The target is the delta subunit of ATP synthase from Lactobacillus selangorensis, perhaps only one domain of it. In the intact enzyme, this subunit helps hold the catalytic head to the stator. The site is built mostly from target helices, with a loop and a strand at its edges, and it mixes greasy leucines with glutamines and a good number of acids. The binder is a 65-residue miniprotein made of a short first helix and a long second one. Every structure and every verdict below is a computed estimate of interface quality, with no laboratory result behind it.

Target sequence: MFEYAQEQDHLQSIYDELLTLRELYQQQPQLGNALTNAALSPEQKEKIFVTMQGPFSHEMQSFMNIVFGNNRMNDLLLMIDDFEKRYDDAIGRVQATVTTAVPLTDEQAQHLETAFAKRIGAKTTVLTQKVDPSIMGGVIMRANDQVIDGSVRTKLMHIKERLTQQN

Starting binder sequence: MLEEMIKSKSELYKEKIKEYKEVQKKFKKSKSKIRRRRLRHRLIRLRRLIIVLKILIKLLKAMIQ

Structure prediction before any mutation:
């Protein structure tokens, strides 16, 4: 039991560091190409890489050294995505995007997470919230190639189509 | 140029540190399990961004040399 708990804490720590790398690449989308394909000298690439890895754990640095040494820094986001899929499967978690017309309260978000997890048969869901007033109201949920569009915008569009067909 | 980018990133870094401290105070005061969970997620995201900004600032400073 301690061995299992230690493995879960270890995986979570590594996952948190991978998410930091993802954020870095999102803030500077050119980093992968600069370290892999750009016409920088090996010395220049190494300087960037060493600076980049500095705040990470020894284990994460070892992983990053392997990726850098194999000239695959432009593939790092795909590796993170793959790890995330395996991590989510292991813990029964589903990533979902929710779009609403106004920000959700914490209670509304929690209720939606619970309801959606139950609907799709997941143990838990993690909601990424997006606010889009153009949907006018209701909720759009997206996960695992599924879309549930319960927005007011979509309901009004269907009503409009029926009225146009009658006319 | 590079100096302006360093200044801009440094100002954002300071702003996010301030925000982190403010959210941390709200987390310590909150009694609701739902609100505490949301505040913890916010703290995690802020810490992540702070680490990223620190890396970016170091990269920019290295380019001046």
């Amino acid at each position: 039991m301690f061995e299992y708990a230690q493995e879960q804490d270890h995986l979570q720590s590594i996952y948190d560091e991978l998410l930091t790398l993802r954020e870095l690449y999102q803030q500077q989308p050119q980093l992968g190409n600069a370290l892999t394909n750009a016409a920088l000298s090996p010395e220049q690439k190494e300087k960037i890489f060493v600076t980049m890895q500095g705040p990470f754990s020894h284990e994460m640095q070892s992983f990053m050294n392997i990726v850098f040494g194999n000239n695959r820094m432009n593939d790092l986001l795909l590796m993170i995505d793959d790890f995330e899929k395996r991590y989510d499967d292991a813990i029964g978690r589903v990533q979902a995007t929710v779009t609403t017309a106004v920000p959700l309260t914490d209670e509304q978000a929690q209720h939606l997470e619970t309801a959606f997890a139950k609907r799709i048969g997941a143990k838990t869901t993690v909601l990424t919230q997006k606010v889009d007033p153009s949907i006018m109201g209701g909720v759009i949920m997206r996960a695992n190639d599924q879309v549930i569009d319960g927005s007011v915008r979509t309901k009004l569009m269907h009503i409009k189509e029926r009225l146009t067909q009658q006319n | 140029m590079l100096e302006e980018m360093i200044k801009s990133k440094s100002e954002l870094y300071k702003e996010k540190i301030k925000e982190y401290k403010e959210v941390q105070k709200k987390f310590k005061k909150s009694k609701s399990k739902i609100r505490r969970r949301r505040l913890r997620h916010r703290l995690i995201r802020l810490r992540r961004l702070i680490i990223v900004l620190k890396i970016l600032i170091k990269l920019l400073k290295a380019m001046i040399q």

In the starting model, the binder's second helix does nearly all the work. Its Ile34, Arg37 and Arg38 sit near the target's Asp106 and Gln110. Arg48, Ile51 and Val52 lie along the target helix that carries Leu19, Thr20, Glu23, Leu24 and Gln27. Further on, Ile55, Leu56 and Leu59 cover Leu24, Gln28, Ile48, Thr51, Pro55 and Phe56. Each round applies one or more mutations to the baseline, meaning the best-scoring design so far.

The first round makes the mutation R48W, in the middle of the binder's second helix. It is predicted to be harmful, so the starting design remains the baseline. Arg48 lies against the target's Leu19, Thr20 and Glu23; Trp48 keeps Thr20 but trades the other two for Asp16 and Glu17. The whole binder also shifts, and Ile51, Val52 and Ile55 each lose a contact. One likely reason is that tryptophan brings no positive charge to a neighborhood rich in acids.

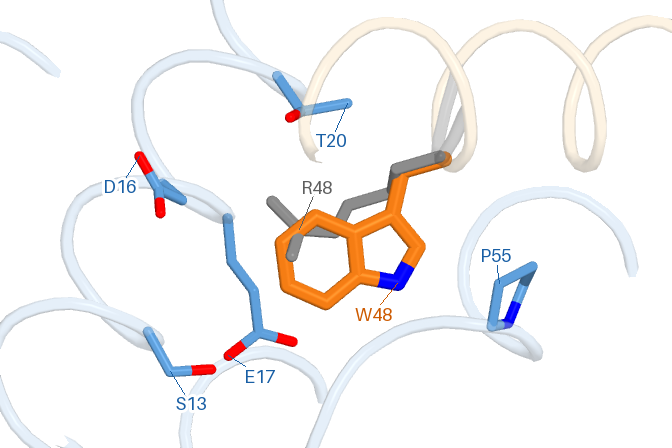
R48W, with the old side chain in gray, the new one in orange and target residues Ser13, Asp16, Glu17, Thr20 and Pro55 in blue; the old binder is laid onto the new pose. Each close-up shows one of several predicted models, with close polar atoms joined by dashes; the discussion ignores those that don't recur across predictions.

Next comes L60Y, near the end of the second helix. This design scores above the baseline and replaces it. Leu60 has no lasting contact with the target, whereas Tyr60 forms a hydrogen bond with the target's Gln28. Since this is the only mutation, the predicted gain belongs to it, and a polar hydroxyl beside a polar glutamine is a plausible cause.

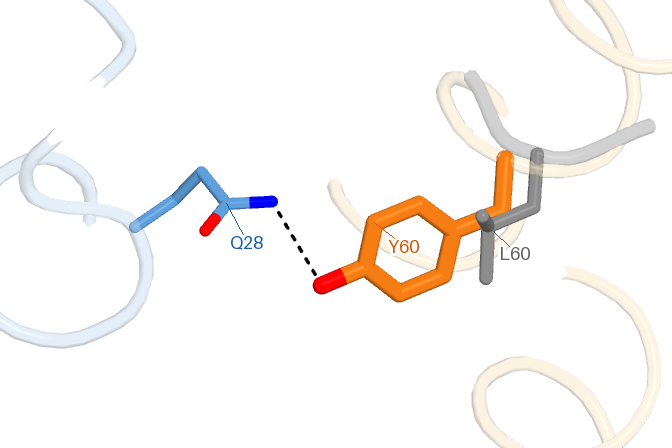
L60Y beside the target's Gln28.

The third round pairs L49K with L59M, both on the second helix. By the score the pair is harmless, about level with the baseline, which stays. Leu49 only grazes Glu23 and Gln27, while Lys49 forms a salt bridge with Glu23. Met59 keeps Leu59's contact with Thr51 but swaps Ile48 for Leu31. Perhaps the new charge pairing and the altered greasy contact offset each other, though the pair cannot show that.

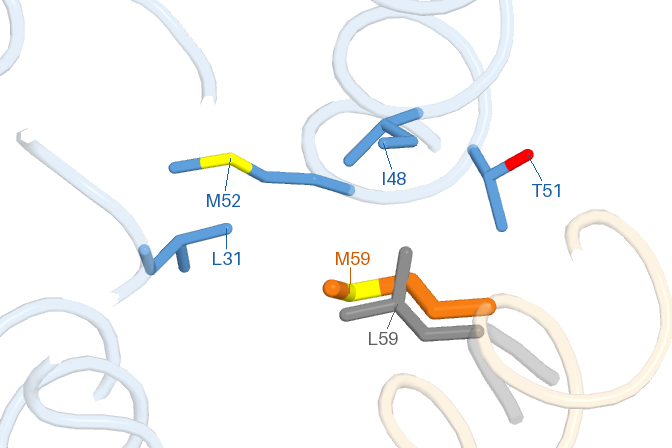
L59M with the target's Leu31, Ile48, Thr51 and Met52.

Four mutations arrive together in the next round: R38K, R48E, L49A and L56V. The combination is inferior by the score, and the baseline is unchanged. Lys38 retains both the packing and the salt bridge that Arg38 makes with Asp106. Glu48 touches only Thr20, Ala49 reaches nothing, and Val56 loses Leu24 while keeping Gln28. A negative charge at position 48, close to Asp16 and Glu23, is a reasonable suspect, but the four effects cannot be separated here.

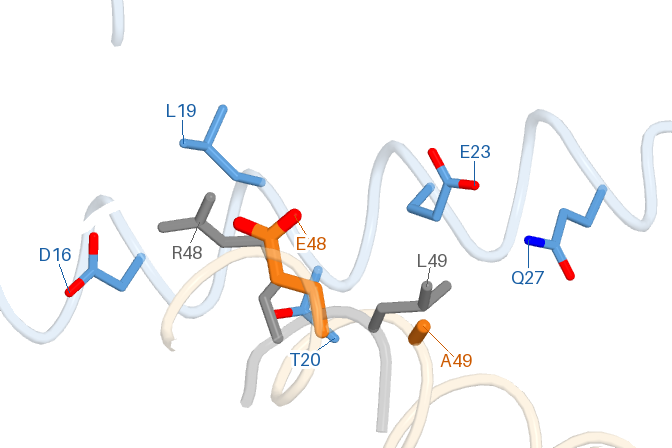
R48E and L49A with the target's Asp16, Leu19, Thr20, Glu23 and Gln27.

R38K is then tried alone. The predicted effect is neutral, and the baseline stays. Lysine lies against Asp106 and forms a salt bridge with it, just as arginine does. Both side chains are positively charged, which probably explains why the exchange matters so little.

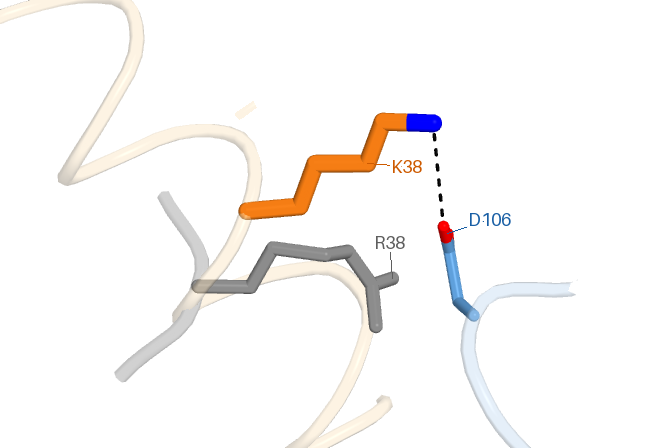
R38K next to the target's Asp106.

The following round joins K9N, on the first helix, to L56M on the second. Together they score below the baseline, which is kept. Lys9 has only a slight contact with Gln27, and Asn9 has none. Leu56 covers Leu24 and Gln28; Met56 holds Gln28 but exchanges Leu24 for Gln27. Losing a greasy partner for a greasy side chain may be part of the predicted cost, although K9N could contribute too.

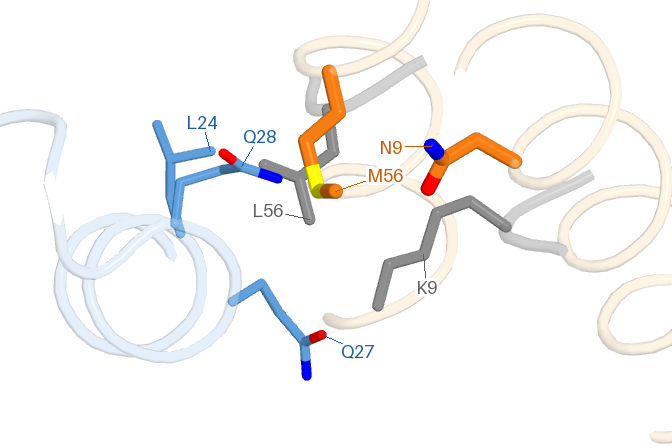
L56M and K9N with the target's Leu24, Gln27 and Gln28.

Y60W revisits the position that gained a tyrosine. It is predicted to be harmful, and Tyr60 remains in the baseline. Trp60 merely brushes Gln28 and no longer hydrogen-bonds to it. Leu56 picks up Gln27, but the hydrogen bond from Ala62's backbone to the target's Lys47 disappears. Both residues are aromatic, so the likelier difference is the hydroxyl that tryptophan lacks.

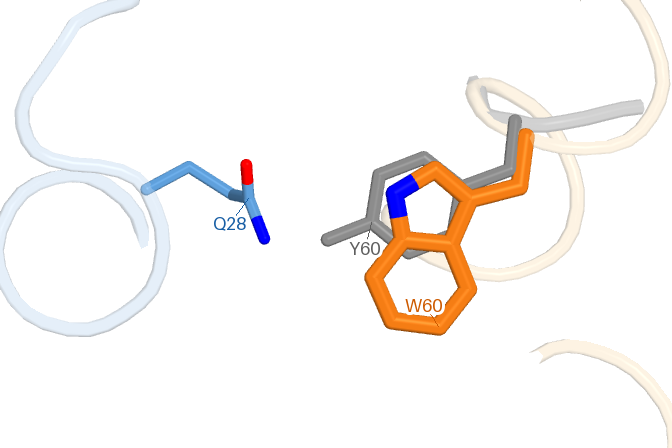
Y60W beside the target's Gln28.

Q65S changes the binder's last residue, in the loop after the second helix. The score hardly moves, so the mutation looks harmless and is not carried forward. Gln65 has a faint contact with the target's Lys47, and Ser65 hydrogen-bonds to it. Arg37 also gains a hydrogen bond to Gln110. Why two added hydrogen bonds bring no predicted benefit is not clear from the contacts.

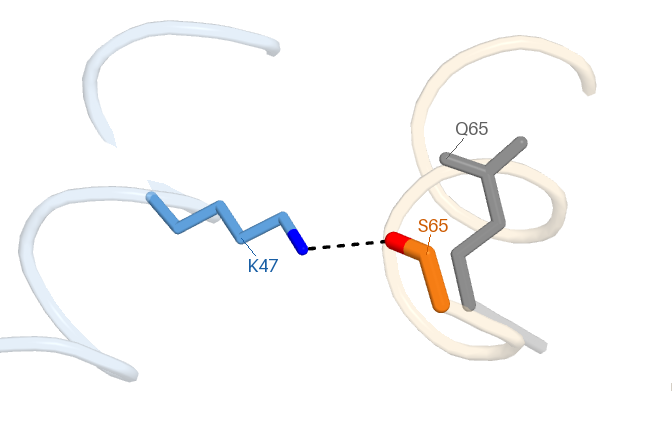
Q65S near the target's Lys47.

M5A on the first helix and R48K on the second make up the next round. The predicted effect is negative, and the baseline holds. Met5 has a marginal contact with Gln28 that Ala5 loses. Lys48 stays on Leu19 but gives up Thr20 and Glu23. Lysine keeps the positive charge, so charge alone may not be enough at position 48; arginine's larger head group could matter as well. M5A leaves some doubt.

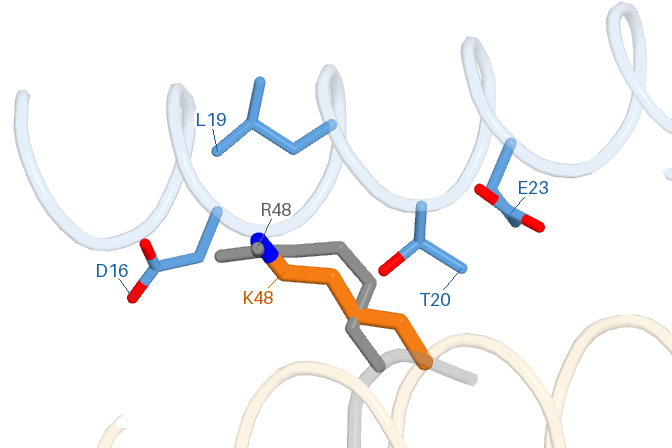
R48K with the target's Asp16, Leu19, Thr20 and Glu23.

R48V tests the same position by itself. It is strongly harmful by prediction, and Arg48 stays in the baseline. Val48 still covers Leu19 and Thr20 but loses Glu23. Elsewhere, Arg47 forms a salt bridge with Asp16, Leu56 reaches Gln27 and Tyr60 settles against Gln28, while Ala62's backbone bond to Lys47 is lost. A short, uncharged side chain suits this acidic stretch poorly, yet the contacts alone do not account for so large a drop.

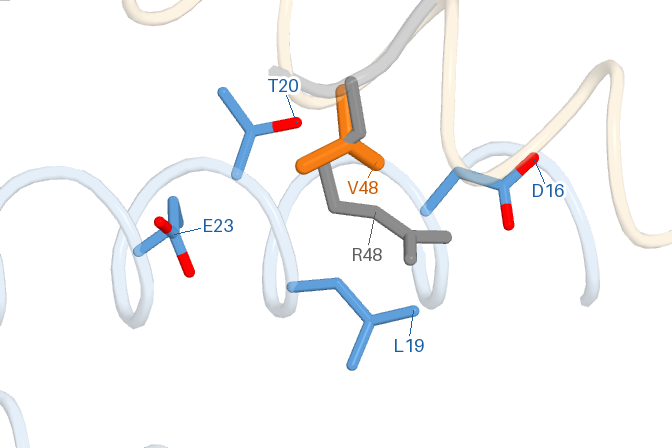
R48V with the target's Asp16, Leu19, Thr20 and Glu23.

I51L and V52R come as a pair of neighbors on the second helix. The result is inferior to the baseline by the score, and neither is kept. Leu51 holds Thr20 and adds Pro55 and Phe56. Arg52 forms a salt bridge with Glu23 and a hydrogen bond with Gln27, yet loses Val52's contact with Thr20. Around them, Arg48 moves off Thr20, and Tyr60 loses its bond to Gln28. The new polar contacts may not repay that disturbance, and the pair leaves the blame unassigned.

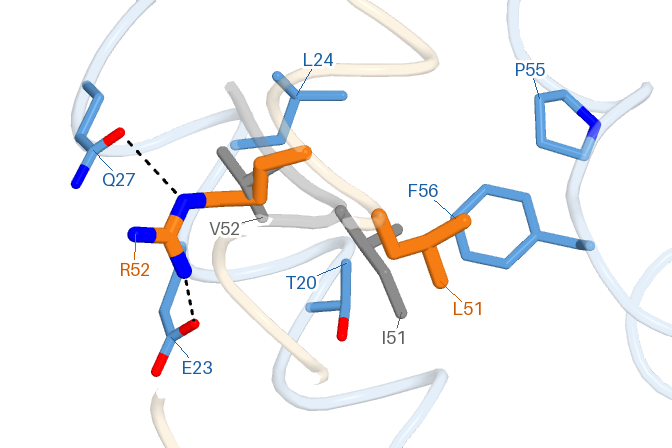
V52R and I51L with the target's Thr20, Glu23, Leu24, Gln27, Pro55 and Phe56.

V52I makes a much gentler change at position 52, adding only a little greasy bulk. Even so, it scores below the baseline, which stands. Ile52 keeps Thr20, Glu23 and Leu24 but loses Gln27, and Arg38 no longer lies against Asp106. The extra size may fit badly in this part of the interface.

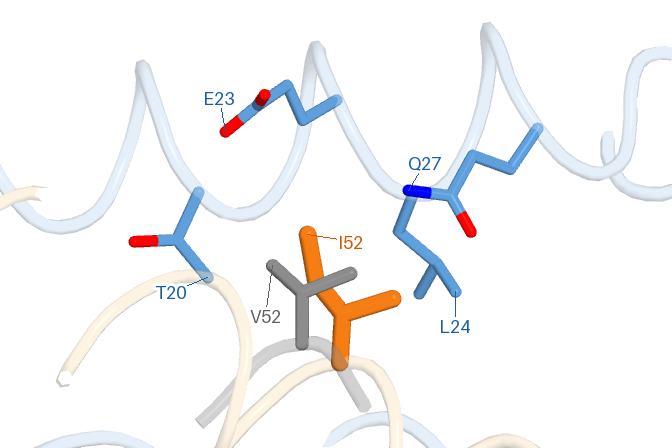
V52I with the target's Thr20, Glu23, Leu24 and Gln27.

The next round combines R38M, R48K, L56G and A62M. It is predicted to be severely harmful, and the baseline does not change. The modelling finds no dependable placement for this binder, so there are no new contacts to compare. At stake are Arg38's salt bridge with Asp106, Arg48's contacts with Leu19, Thr20 and Glu23, Leu56's with Leu24 and Gln28, and Ala62's backbone bond to Lys47. Glycine's lack of a side chain at position 56 may contribute, but no single mutation can be blamed.

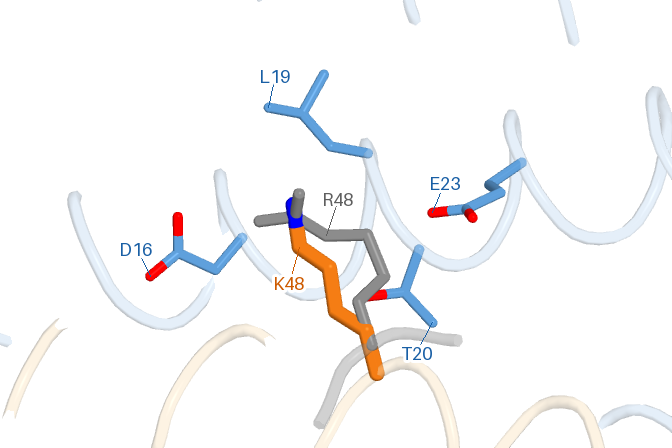
R48K with the target's Asp16, Leu19, Thr20 and Glu23.

V52A and L56I are made together, one trimming a side chain and the other reshaping one. The pair is predicted to be helpful and becomes the new baseline. Ala52 keeps Glu23 and Leu24 while giving up Thr20 and Gln27. Ile56 holds Leu24 and Gln28 and adds Gln27. Nearby, Arg48 gains a salt bridge with Asp16 but loses its packing on Glu23, and Tyr60 now lies against Gln28. A smaller residue at 52 may let its neighbors settle better, though the credit remains shared.

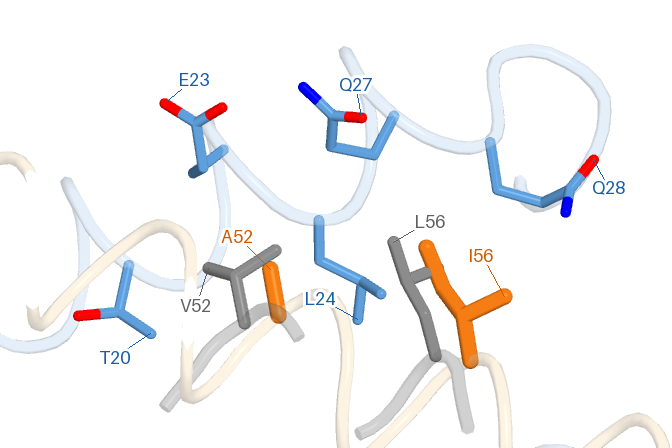
V52A and L56I with the target's Thr20, Glu23, Leu24, Gln27 and Gln28.

Four mutations follow on this new baseline: I34K, R48N, A52W and A62Y. The combination falls far below it in predicted quality, and none is retained. Again the modelled placement is unreliable, so the new contacts cannot be read. The baseline residues have clear roles: Ile34 lies on Asp106, Glu107 and Gln110; Arg48 pairs with Asp16; Ala52 meets Glu23 and Leu24; and Ala62's backbone bonds to Lys47. Tryptophan is far bulkier than the alanine it replaces and may clash there, but the other three changes share the suspicion.

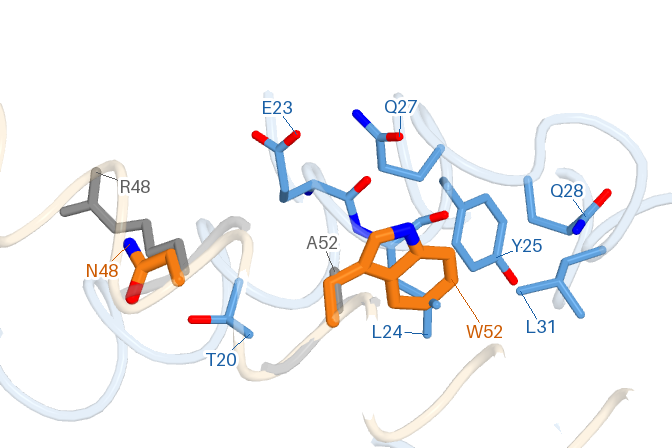
A52W and R48N, laid onto the earlier design's pose, with the target's Thr20, Glu23, Leu24, Tyr25, Gln27, Gln28 and Leu31.

M63L is a single exchange near the end of the second helix. It scores about level with the baseline, which stays in place. Met63 and Leu63 both rest on the target's Ile48. One greasy side chain appears to serve as well as the other.

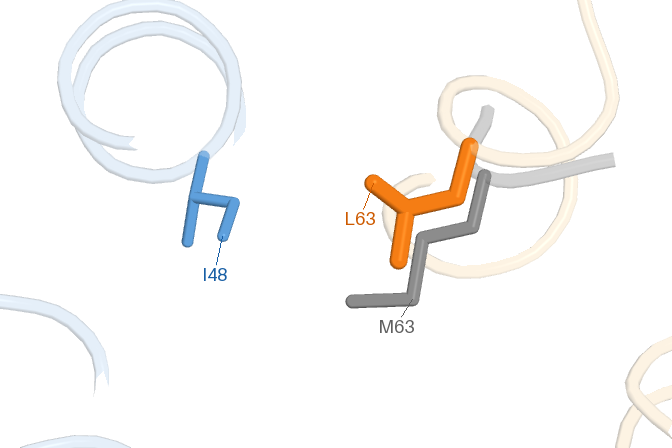
M63L against the target's Ile48.

The next set is R42E, A52V, I56L and K58R; its middle two mutations restore the starting residues at 52 and 56. By the score it is inferior, so the baseline keeps Ala52 and Ile56. Val52 regains Thr20 and Gln27, but Leu56 loses Gln27, and Arg58 has a weaker hold on Thr51 than Lys58. Position 42 touches nothing before or after. Arg48 also loses its salt bridge with Asp16, which may explain part of the predicted decline, though four changes are mixed together.

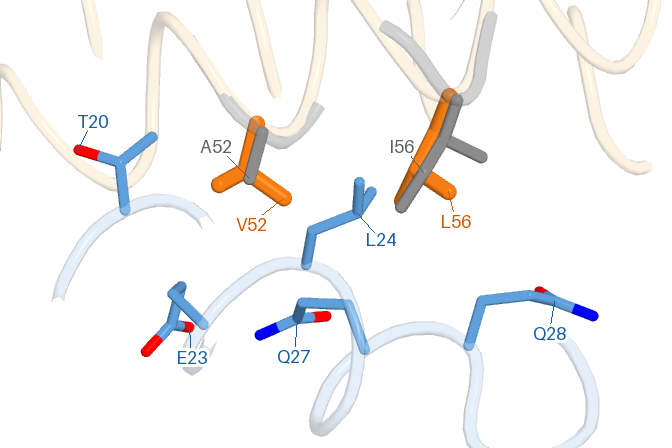
A52V and I56L with the target's Thr20, Glu23, Leu24, Gln27 and Gln28.

R45Q alters a residue on the second helix that makes no lasting contact with the target. Its predicted effect is negligible, and the baseline stays. Gln45 makes no contact either, so a neutral result is unsurprising.

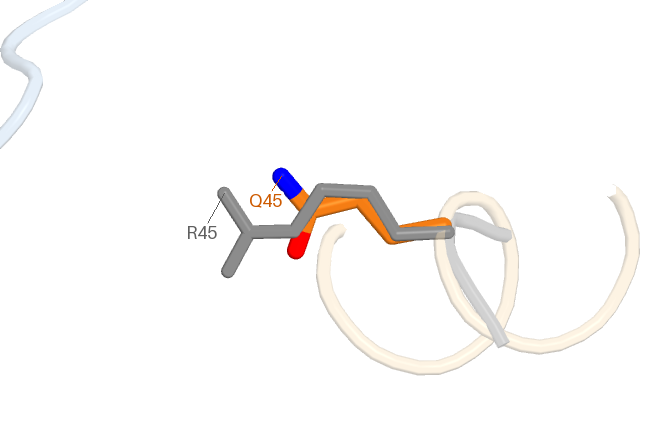
R45Q, with no target residue close enough to be drawn.

R37K, R38F, H41R and R45Q are made together along the second helix. This set is superior by the score and becomes the baseline. Lys37 keeps Arg37's hydrogen bond to Gln110 and salt bridge with Glu113. Phe38 gives up the salt bridge with Asp106 but still packs there, and spreads onto Ala109, Gln110 and Glu113. Arg41, where His41 touches nothing, pairs with Glu113 and covers Val126. R45Q is neutral when tried alone, so the predicted gain more likely comes from the other three, perhaps through wider aromatic contact and the added charge pair.

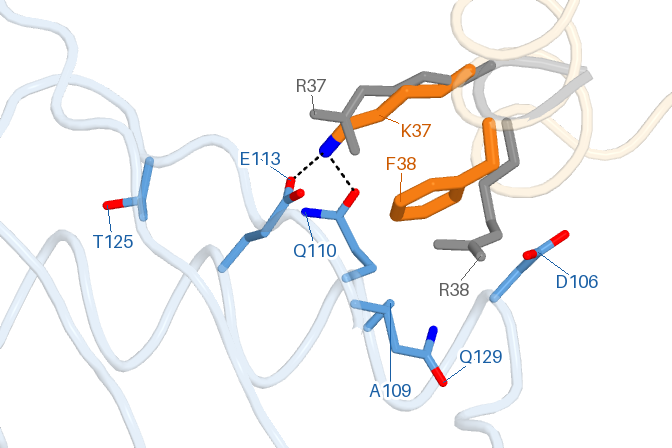
R38F and R37K with the target's Asp106, Ala109, Gln110, Glu113, Thr125 and Gln129.

No further rounds follow, so this baseline is the overall best, predicted to be far better than the starting design.

Best binder sequence: MLEEMIKSKSELYKEKIKEYKEVQKKFKKSKSKIRRKFLRRRLIQLRRLIIALKIIIKLYKAMIQ

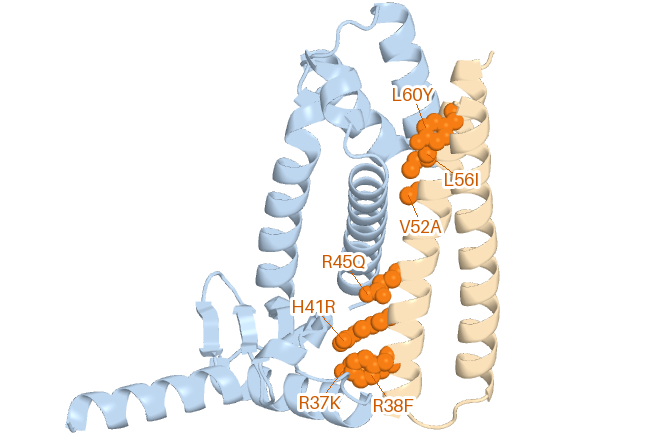
The whole final complex, with the target in pale blue, the binder in pale orange and the side chains that differ from the start as orange spheres.

What this target wants, as far as the predictions can say, is a long helix whose character changes along its length. Near the target's Asp106, Gln110 and Glu113, they favor Ile34 for greasy contact, a positive residue at 37, and the combination of Phe38 with Arg41. Lysine is an acceptable substitute for arginine at 38, but the broader aromatic contact belongs to the better-scoring design.

In the middle, Arg48 is the clearest case for keeping a residue. Tryptophan and valine each score worse on their own, and glutamate, lysine and asparagine appear only in combinations that also do worse. A positive charge with arginine's reach seems to suit Asp16, Leu19 and Thr20. Position 52 appears to want something small: isoleucine alone is unfavorable, the arginine and tryptophan combinations fail too, and alanine succeeds alongside Ile56. At 56, a greasy side chain that keeps hold of Leu24 looks best, with isoleucine favored only as part of that pair.

Toward the end of the helix, Tyr60 is well supported, since leucine and tryptophan both score lower there in single swaps. Ile55 and Leu59 supply greasy cover for Leu24, Ile48, Thr51, Pro55 and Phe56, and methionine at 59 is tolerated alongside Lys49. Positions 45, 63 and 65 accept the changes tried alone, so they offer room for other needs. The things to avoid are losing Arg48, adding bulk at 52, and judging a mutation by its new contacts alone, because several rounds gain hydrogen bonds or salt bridges without any predicted benefit.